A phenylalanine next to an arginine on one helix stands out in this site on a DUF2218 domain-containing protein from Pseudomonadales. Around it lie histidines, several lysines and further aromatic side chains. The binder is a helical minibinder of 82 residues. All structures and changes in binding described here come from computation, and none has been measured.

Target sequence: MLKAIANVETASPSINMKKLLRHFSHKIEVQFDDHIGSASFPFGDAYLEAGESVLAIHVKADDEESMTRLQAVIADHLVRFASKETLTIQWESVTP

Starting binder: QKISKETKKILKIIKIIVEEIEDKIIELFEEKKKKKVEELKKKGASAAEIINAAFAPPSDGELPIYNIFGDMLYFLEKLISQ

Binder helix 1 runs along target R22, H26 and K27. Helix 2 sets F55 among target F24, I28, F41, F43 and V73. The following loop crosses target H77 and R80, and helix 3 reaches that phenylalanine, F81, as well as target I15, K18 and K19. Mutations are always in the binder. Each mutant is built on and compared with the reference, the best design so far, which at first is the starting binder.

E27K, P57A and D60N, written here as E27→K + P57→A + D60→N, are together predicted to be neutral. The new lysine lies against target H26, as the glutamate did. In the loop, A57 keeps target D76 and H77 but misses R80, and uncharged N60 gives up the salt bridge to R80. That bridge appears dispensable, and the reference stays.

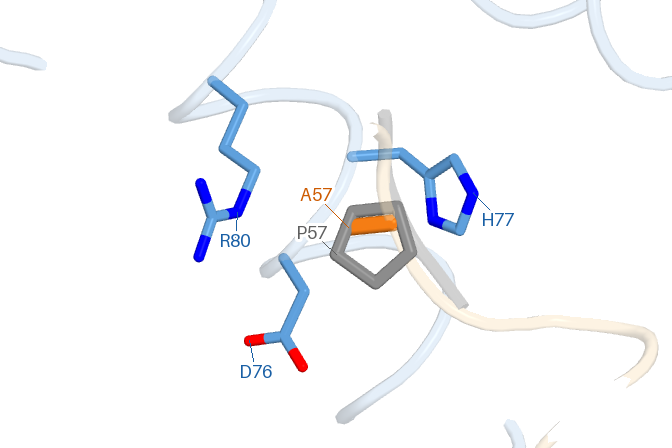
P57→A beside target D76, H77 and R80, with the old side chain gray, the new one orange and target residues blue. Here and below, any dashes link polar atoms that lie close in one sampled model; the discussion ignores those that don't recur across predictions.

With D60→P + G70→L, the modelled interface improves greatly, and this mutant becomes the reference. G70 in helix 3 hardly reached the target, whereas leucine rests against target K19 and F81. P60 has no lasting contact, while binder I51 and N52 pick up target R69. Filling a gap between an aromatic ring and a lysine's aliphatic stem is a plausible source of the gain, although proline may also help by stiffening the loop.

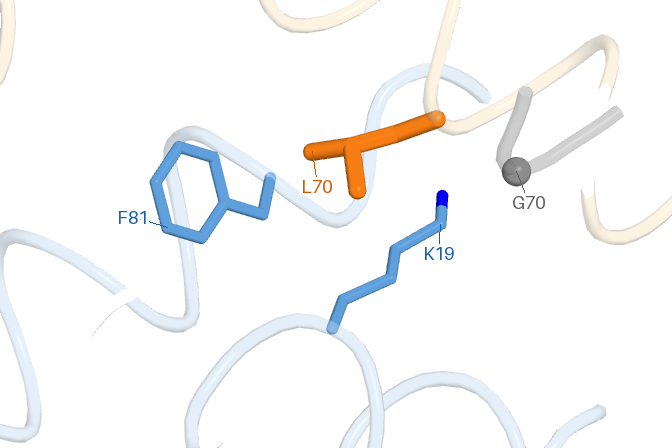
G70→L with target K19 and F81.

E19→F + D23→N + E27→A scores level with the reference. F19 still leans on target R22, though without the backbone hydrogen bond. N23 trades a salt bridge to R22 for a hydrogen bond and loses target H26, and A27 makes no stable contact. This stretch of helix 1 seems able to spare some negative charge.

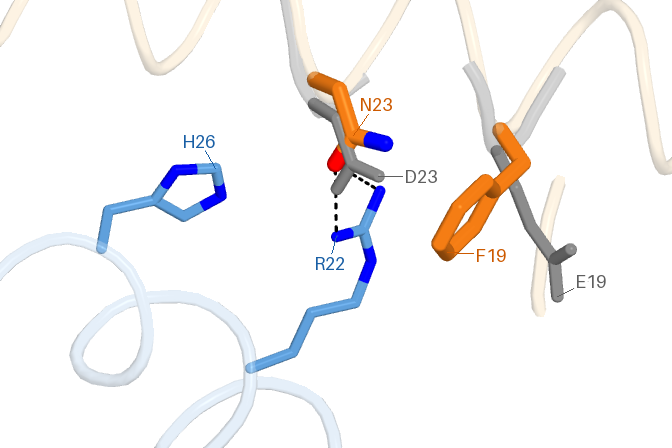
D23→N and E19→F with target R22 and H26.

E19→W + A56→T is predicted to diminish binding sharply. Tryptophan lies on target R22 without the backbone hydrogen bond, and T56 only grazes target H77, as alanine did. Helix 3 loses contacts with target K18, R22 and R80. Either the large indole or the branched loop residue may shift how the binder sits.

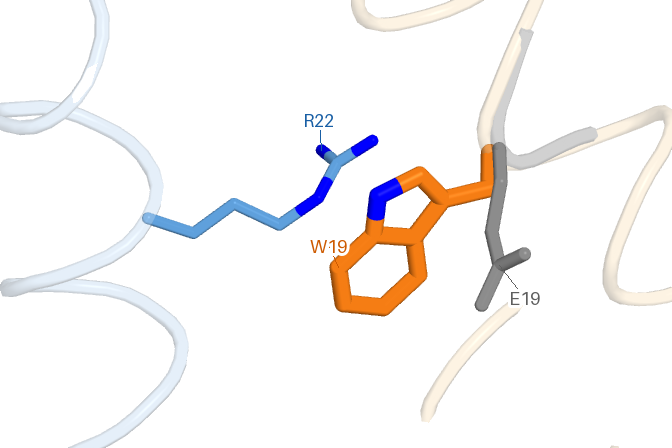
E19→W with target R22.

I51→V + N52→L scores below the reference. The shorter valine keeps target F43 but no longer reaches R69, and leucine cannot make the hydrogen bond that N52 made to that arginine. Both mutations loosen helix 2 from R69, so their effects cannot be separated.

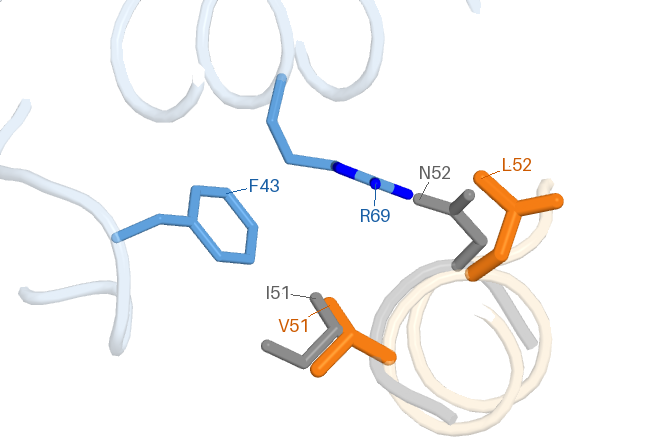
I51→V and N52→L with target F43 and R69.

The modelled interface deteriorates with E19→G + E27→R + Y74→W. Glycine keeps the backbone hydrogen bond to target R22 but has no side chain to lay against it, and R27 finds no partner. Y74 covered target I15, K18 and K19, while tryptophan retains only I15. Lost packing at either position 19 or 74 could be the cause.

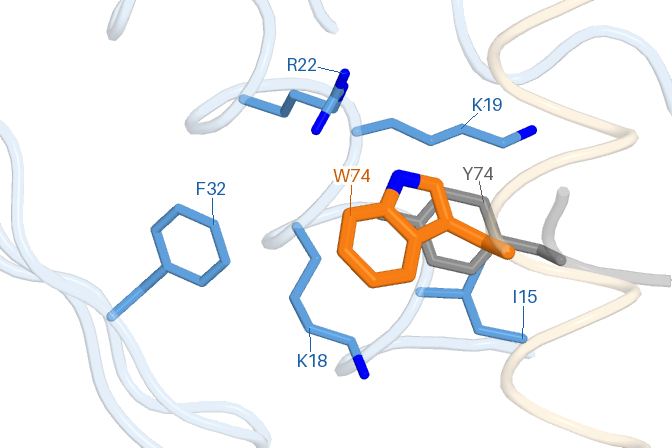
Y74→W with target I15, K18, K19, R22 and F32.

E19→D + I26→N + N52→Q leaves predicted binding essentially unchanged. D19 forms a salt bridge with target R22, N26 adds a hydrogen bond to its packing against target H26, and Q52 lets go of target R69. Gains and losses may cancel, but position 26 apparently need not be hydrophobic.

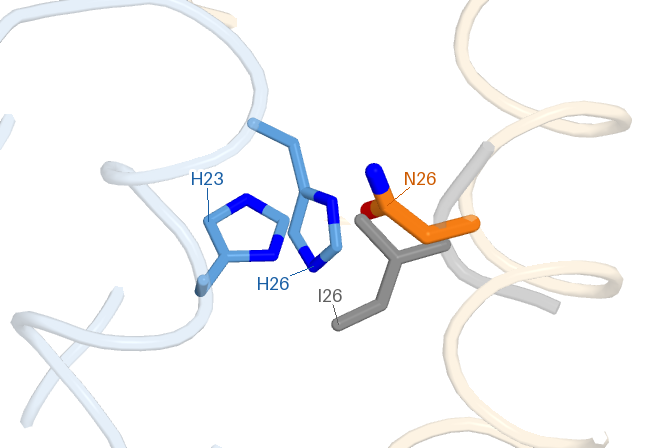
I26→N with target H23 and H26.

P57→L + L73→Y is predicted to be strongly deleterious. In the reference, P57 sits against target D76, H77 and R80, and L73 against target R22. The mutant cannot be placed reliably on the target, so its contacts are unknown. Both new side chains are larger, and crowding is one possible reason.

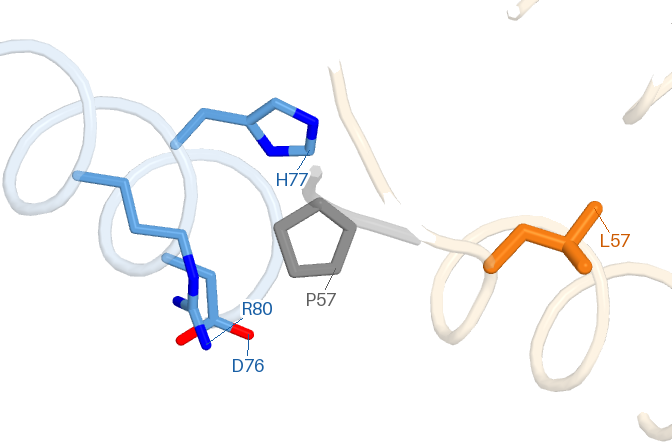
P57→L laid onto the earlier design's pose, with target D76, H77 and R80.

A48→G + L63→A + L70→G scores far below the reference. Position 48 has little contact before or after. A63 keeps target R80 but loses F81, and G70 gives up the packing against target K19 and F81. Binder D71 also loses its salt bridge to K19. Taking both leucines off the F81 ring is the likeliest explanation.

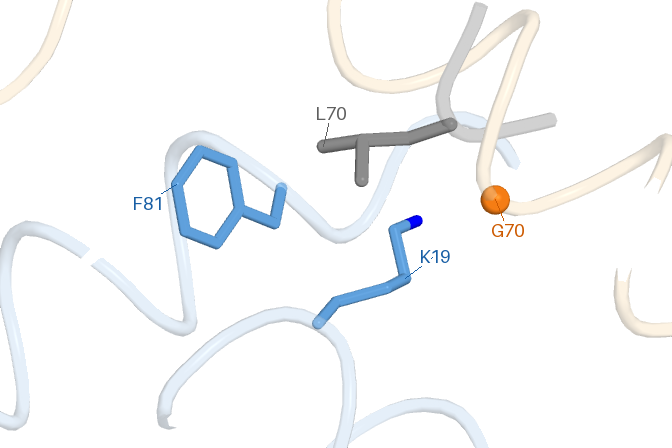
L70→G with target K19 and F81.

F55→W + L63→A + L70→G is predicted to diminish binding. The same leucines again come away from target F81. Tryptophan, meanwhile, keeps the phenylalanine's contacts with target K27, I28, F41, P42, F43 and V73, and also reaches F24. The drop is smaller than in the previous mutant, which hints that W55 compensates in part, although position 48 also differs between them.

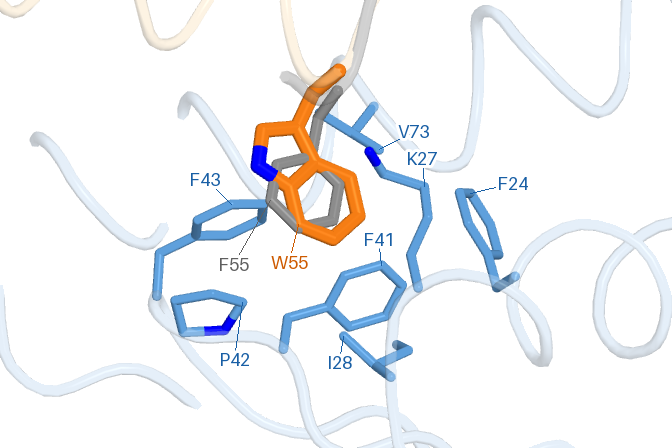
F55→W with target F24, K27, I28, F41, P42, F43 and V73.

Under E30→F + F55→M + L70→Y, the modelled interface deteriorates severely, and no dependable binding arrangement emerges. The mutations remove the acid paired with target K27, put a flexible chain in place of the ring in the aromatic pocket, and add bulk between target K19 and F81. Any of these could be responsible.

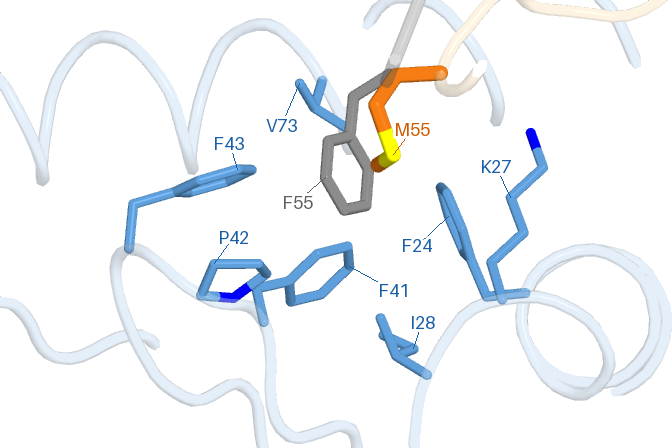
F55→M with target F24, K27, I28, F41, P42, F43 and V73.

I17→A + F55→W + S59→T is predicted to boost binding and becomes the reference. Positions 17 and 59 make no lasting target contact before or after. W55 again extends to target F24 while keeping the rest of the pocket, this time with both leucines present. Fuller occupation of a hydrophobic pocket probably explains the gain, though the other mutations could act indirectly.

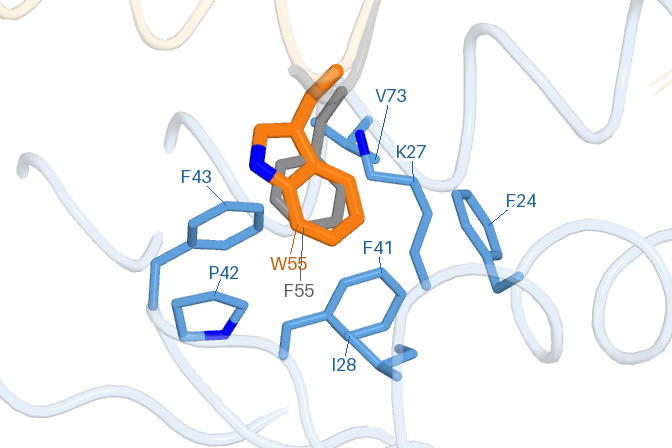
F55→W with target F24, K27, I28, F41, P42, F43 and V73.

A steep fall in predicted binding follows E19→Y + Y66→F. Y19 preserves the glutamate's contacts with target R22. F66 stays on target H23 but leaves F81, as does binder L63, and binder N67 loses its hydrogen bond to the backbone of target R80. The thinner cover over F81 may matter, but either mutation could have caused the shift.

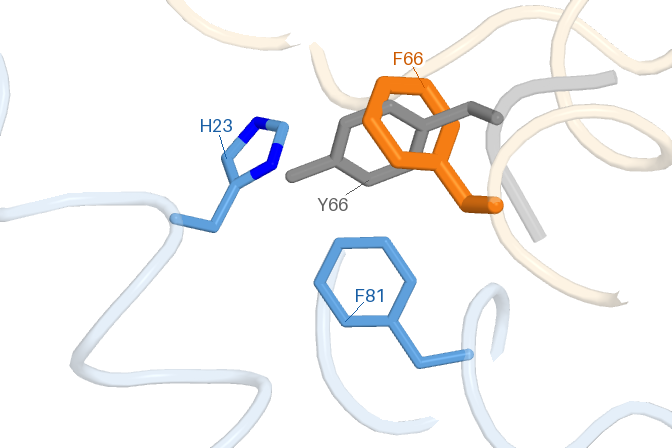
Y66→F with target H23 and F81.

L11→F + I26→T + K78→G scores above the reference and replaces it. Threonine lies against target H26 just as isoleucine did, and positions 11 and 78 stay clear of the target. The contacts do not explain this improvement.

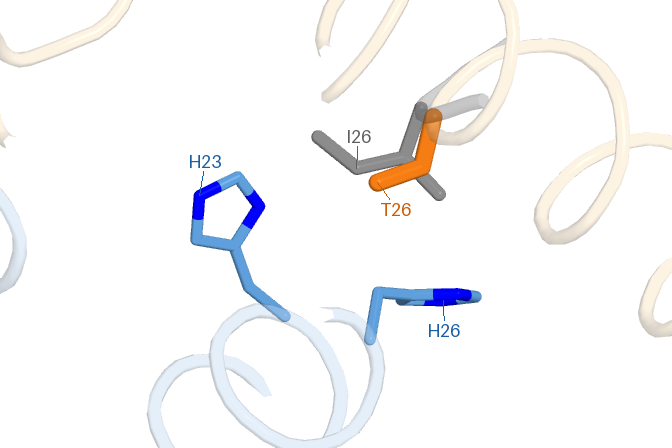
I26→T with target H23 and H26.

The predicted effect of A47→E + N52→D + Y66→L is neutral. E47 does not engage the target, and D52 turns a glancing contact with target R69 into a salt bridge. L66 loses target H23 but holds F81. Compared with F66, this suggests that reaching F81 matters more than having a ring or a hydroxyl, although the new bridge could mask a cost.

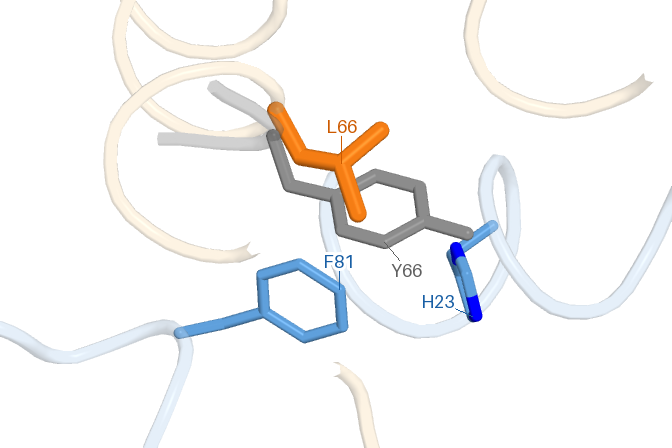
Y66→L with target H23 and F81.

I3→Y + K9→E + A48→G scores about the same as the reference. Positions 3 and 9 are away from the target, and position 48 only brushes target R69 as either residue. Binder D23 loses its hydrogen bond to target H26 at no evident cost.

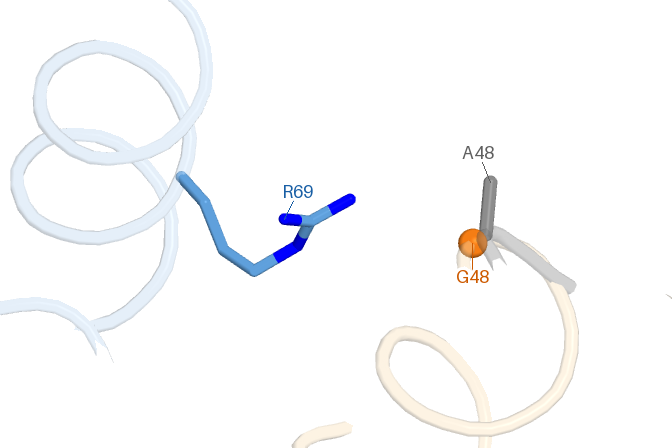
A48→G with target R69.

E39→A + A48→G makes no appreciable difference to predicted binding. Position 39 has no target partner, G48 again skims target R69, and the same D23 hydrogen bond disappears. The repeated tolerance of G48 supports blaming the missing leucines for the earlier drop with A48→G + L63→A + L70→G.

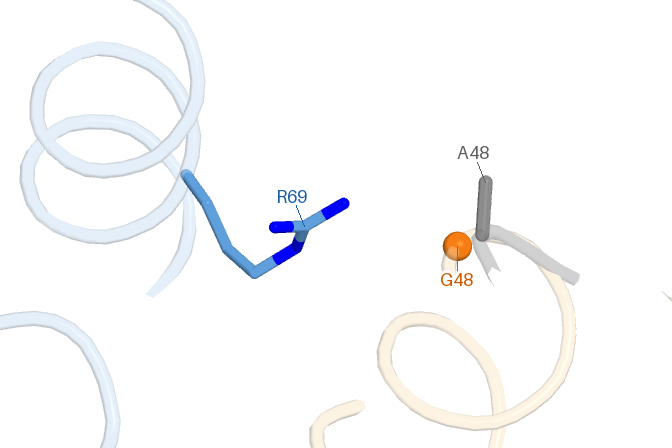
A48→G with target R69.

For P57→A + E77→A, the modelled interface deteriorates markedly. A57 keeps target D76 and exchanges R80 for H77. A77 loses the salt bridge to target K18, and being rid of a like charge near target D34 evidently does not compensate. Binder E19 also leaves target R22. Since P57→A was tolerated in the first mutant, the loss of E77 is the stronger suspect, though the background has changed since then.

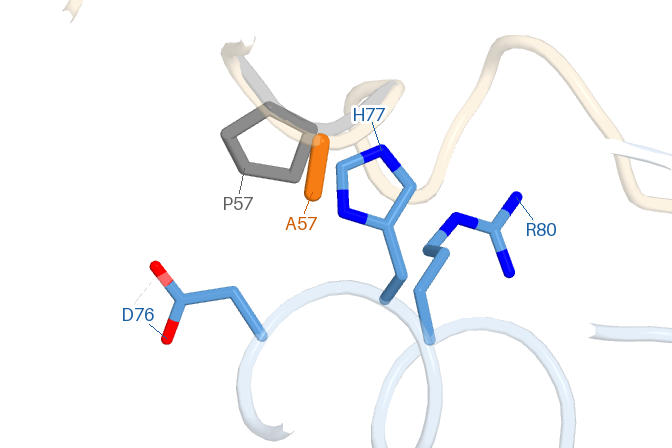
P57→A with target D76, H77 and R80.

E30→D + N52→D + Y74→H is predicted to be highly deleterious. The shorter D30 loses the salt bridge to target K27 and scarcely reaches it. H74 gives up the tyrosine's packing against target K18 and K19 and its hydrogen bond to the K18 backbone. D52 bridges to target R69, as it did in a neutral mutant, so suspicion falls on positions 30 and 74.

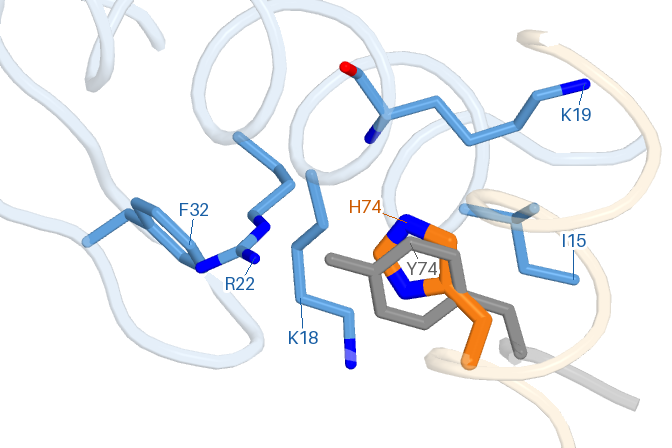
Y74→H with target I15, K18, K19, R22 and F32.

The best design overall carries D60→P + G70→L, I17→A + F55→W + S59→T and L11→F + I26→T + K78→G. It scores far above the starting binder, and its interface is predicted with confidence.

Final binder: QKISKETKKIFKIIKIAVEEIEDKITELFEEKKKKKVEELKKKGASAAEIINAAWAPPTPGELPIYNIFLDMLYFLEGLISQ

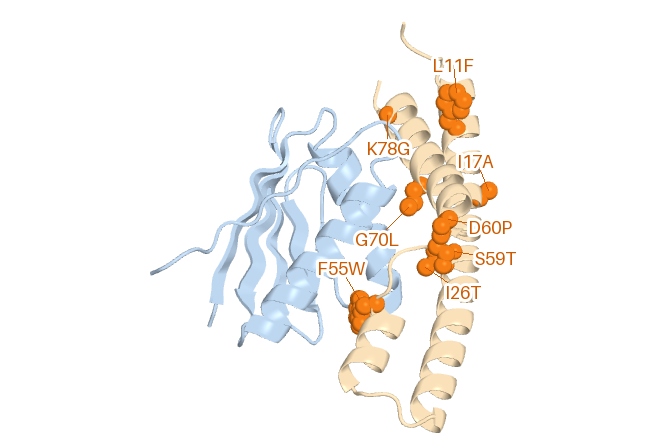
The whole final complex, with the target pale blue, the binder pale orange and side chains that differ from the start as orange spheres.

The predictions favor a binder that fills two hydrophobic areas of this target. The pocket lined by target F24, I28, F41, F43 and V73 suits a large aromatic at binder position 55, preferably tryptophan, with I51 alongside. Target F81 is best covered by leucines at binder positions 63 and 70, with tyrosine or leucine at 66. Around these areas, the predictions favor side chains long enough to meet the target's lysines: binder E30 for K27, E77 for K18, and Y74 across K18 and K19. The acids facing target R22 and the hydrogen bond to H26 appear more negotiable, and an added salt bridge to R69 brings no evident gain.

Because every mutant combines mutations, the cautions are inferences. The predictions argue against trimming the side chains around target F81, shortening or removing binder E30 and E77, and replacing Y74. They also disfavor the combinations that add bulk at binder positions 57 and 73, or that put tryptophan or tyrosine at 19.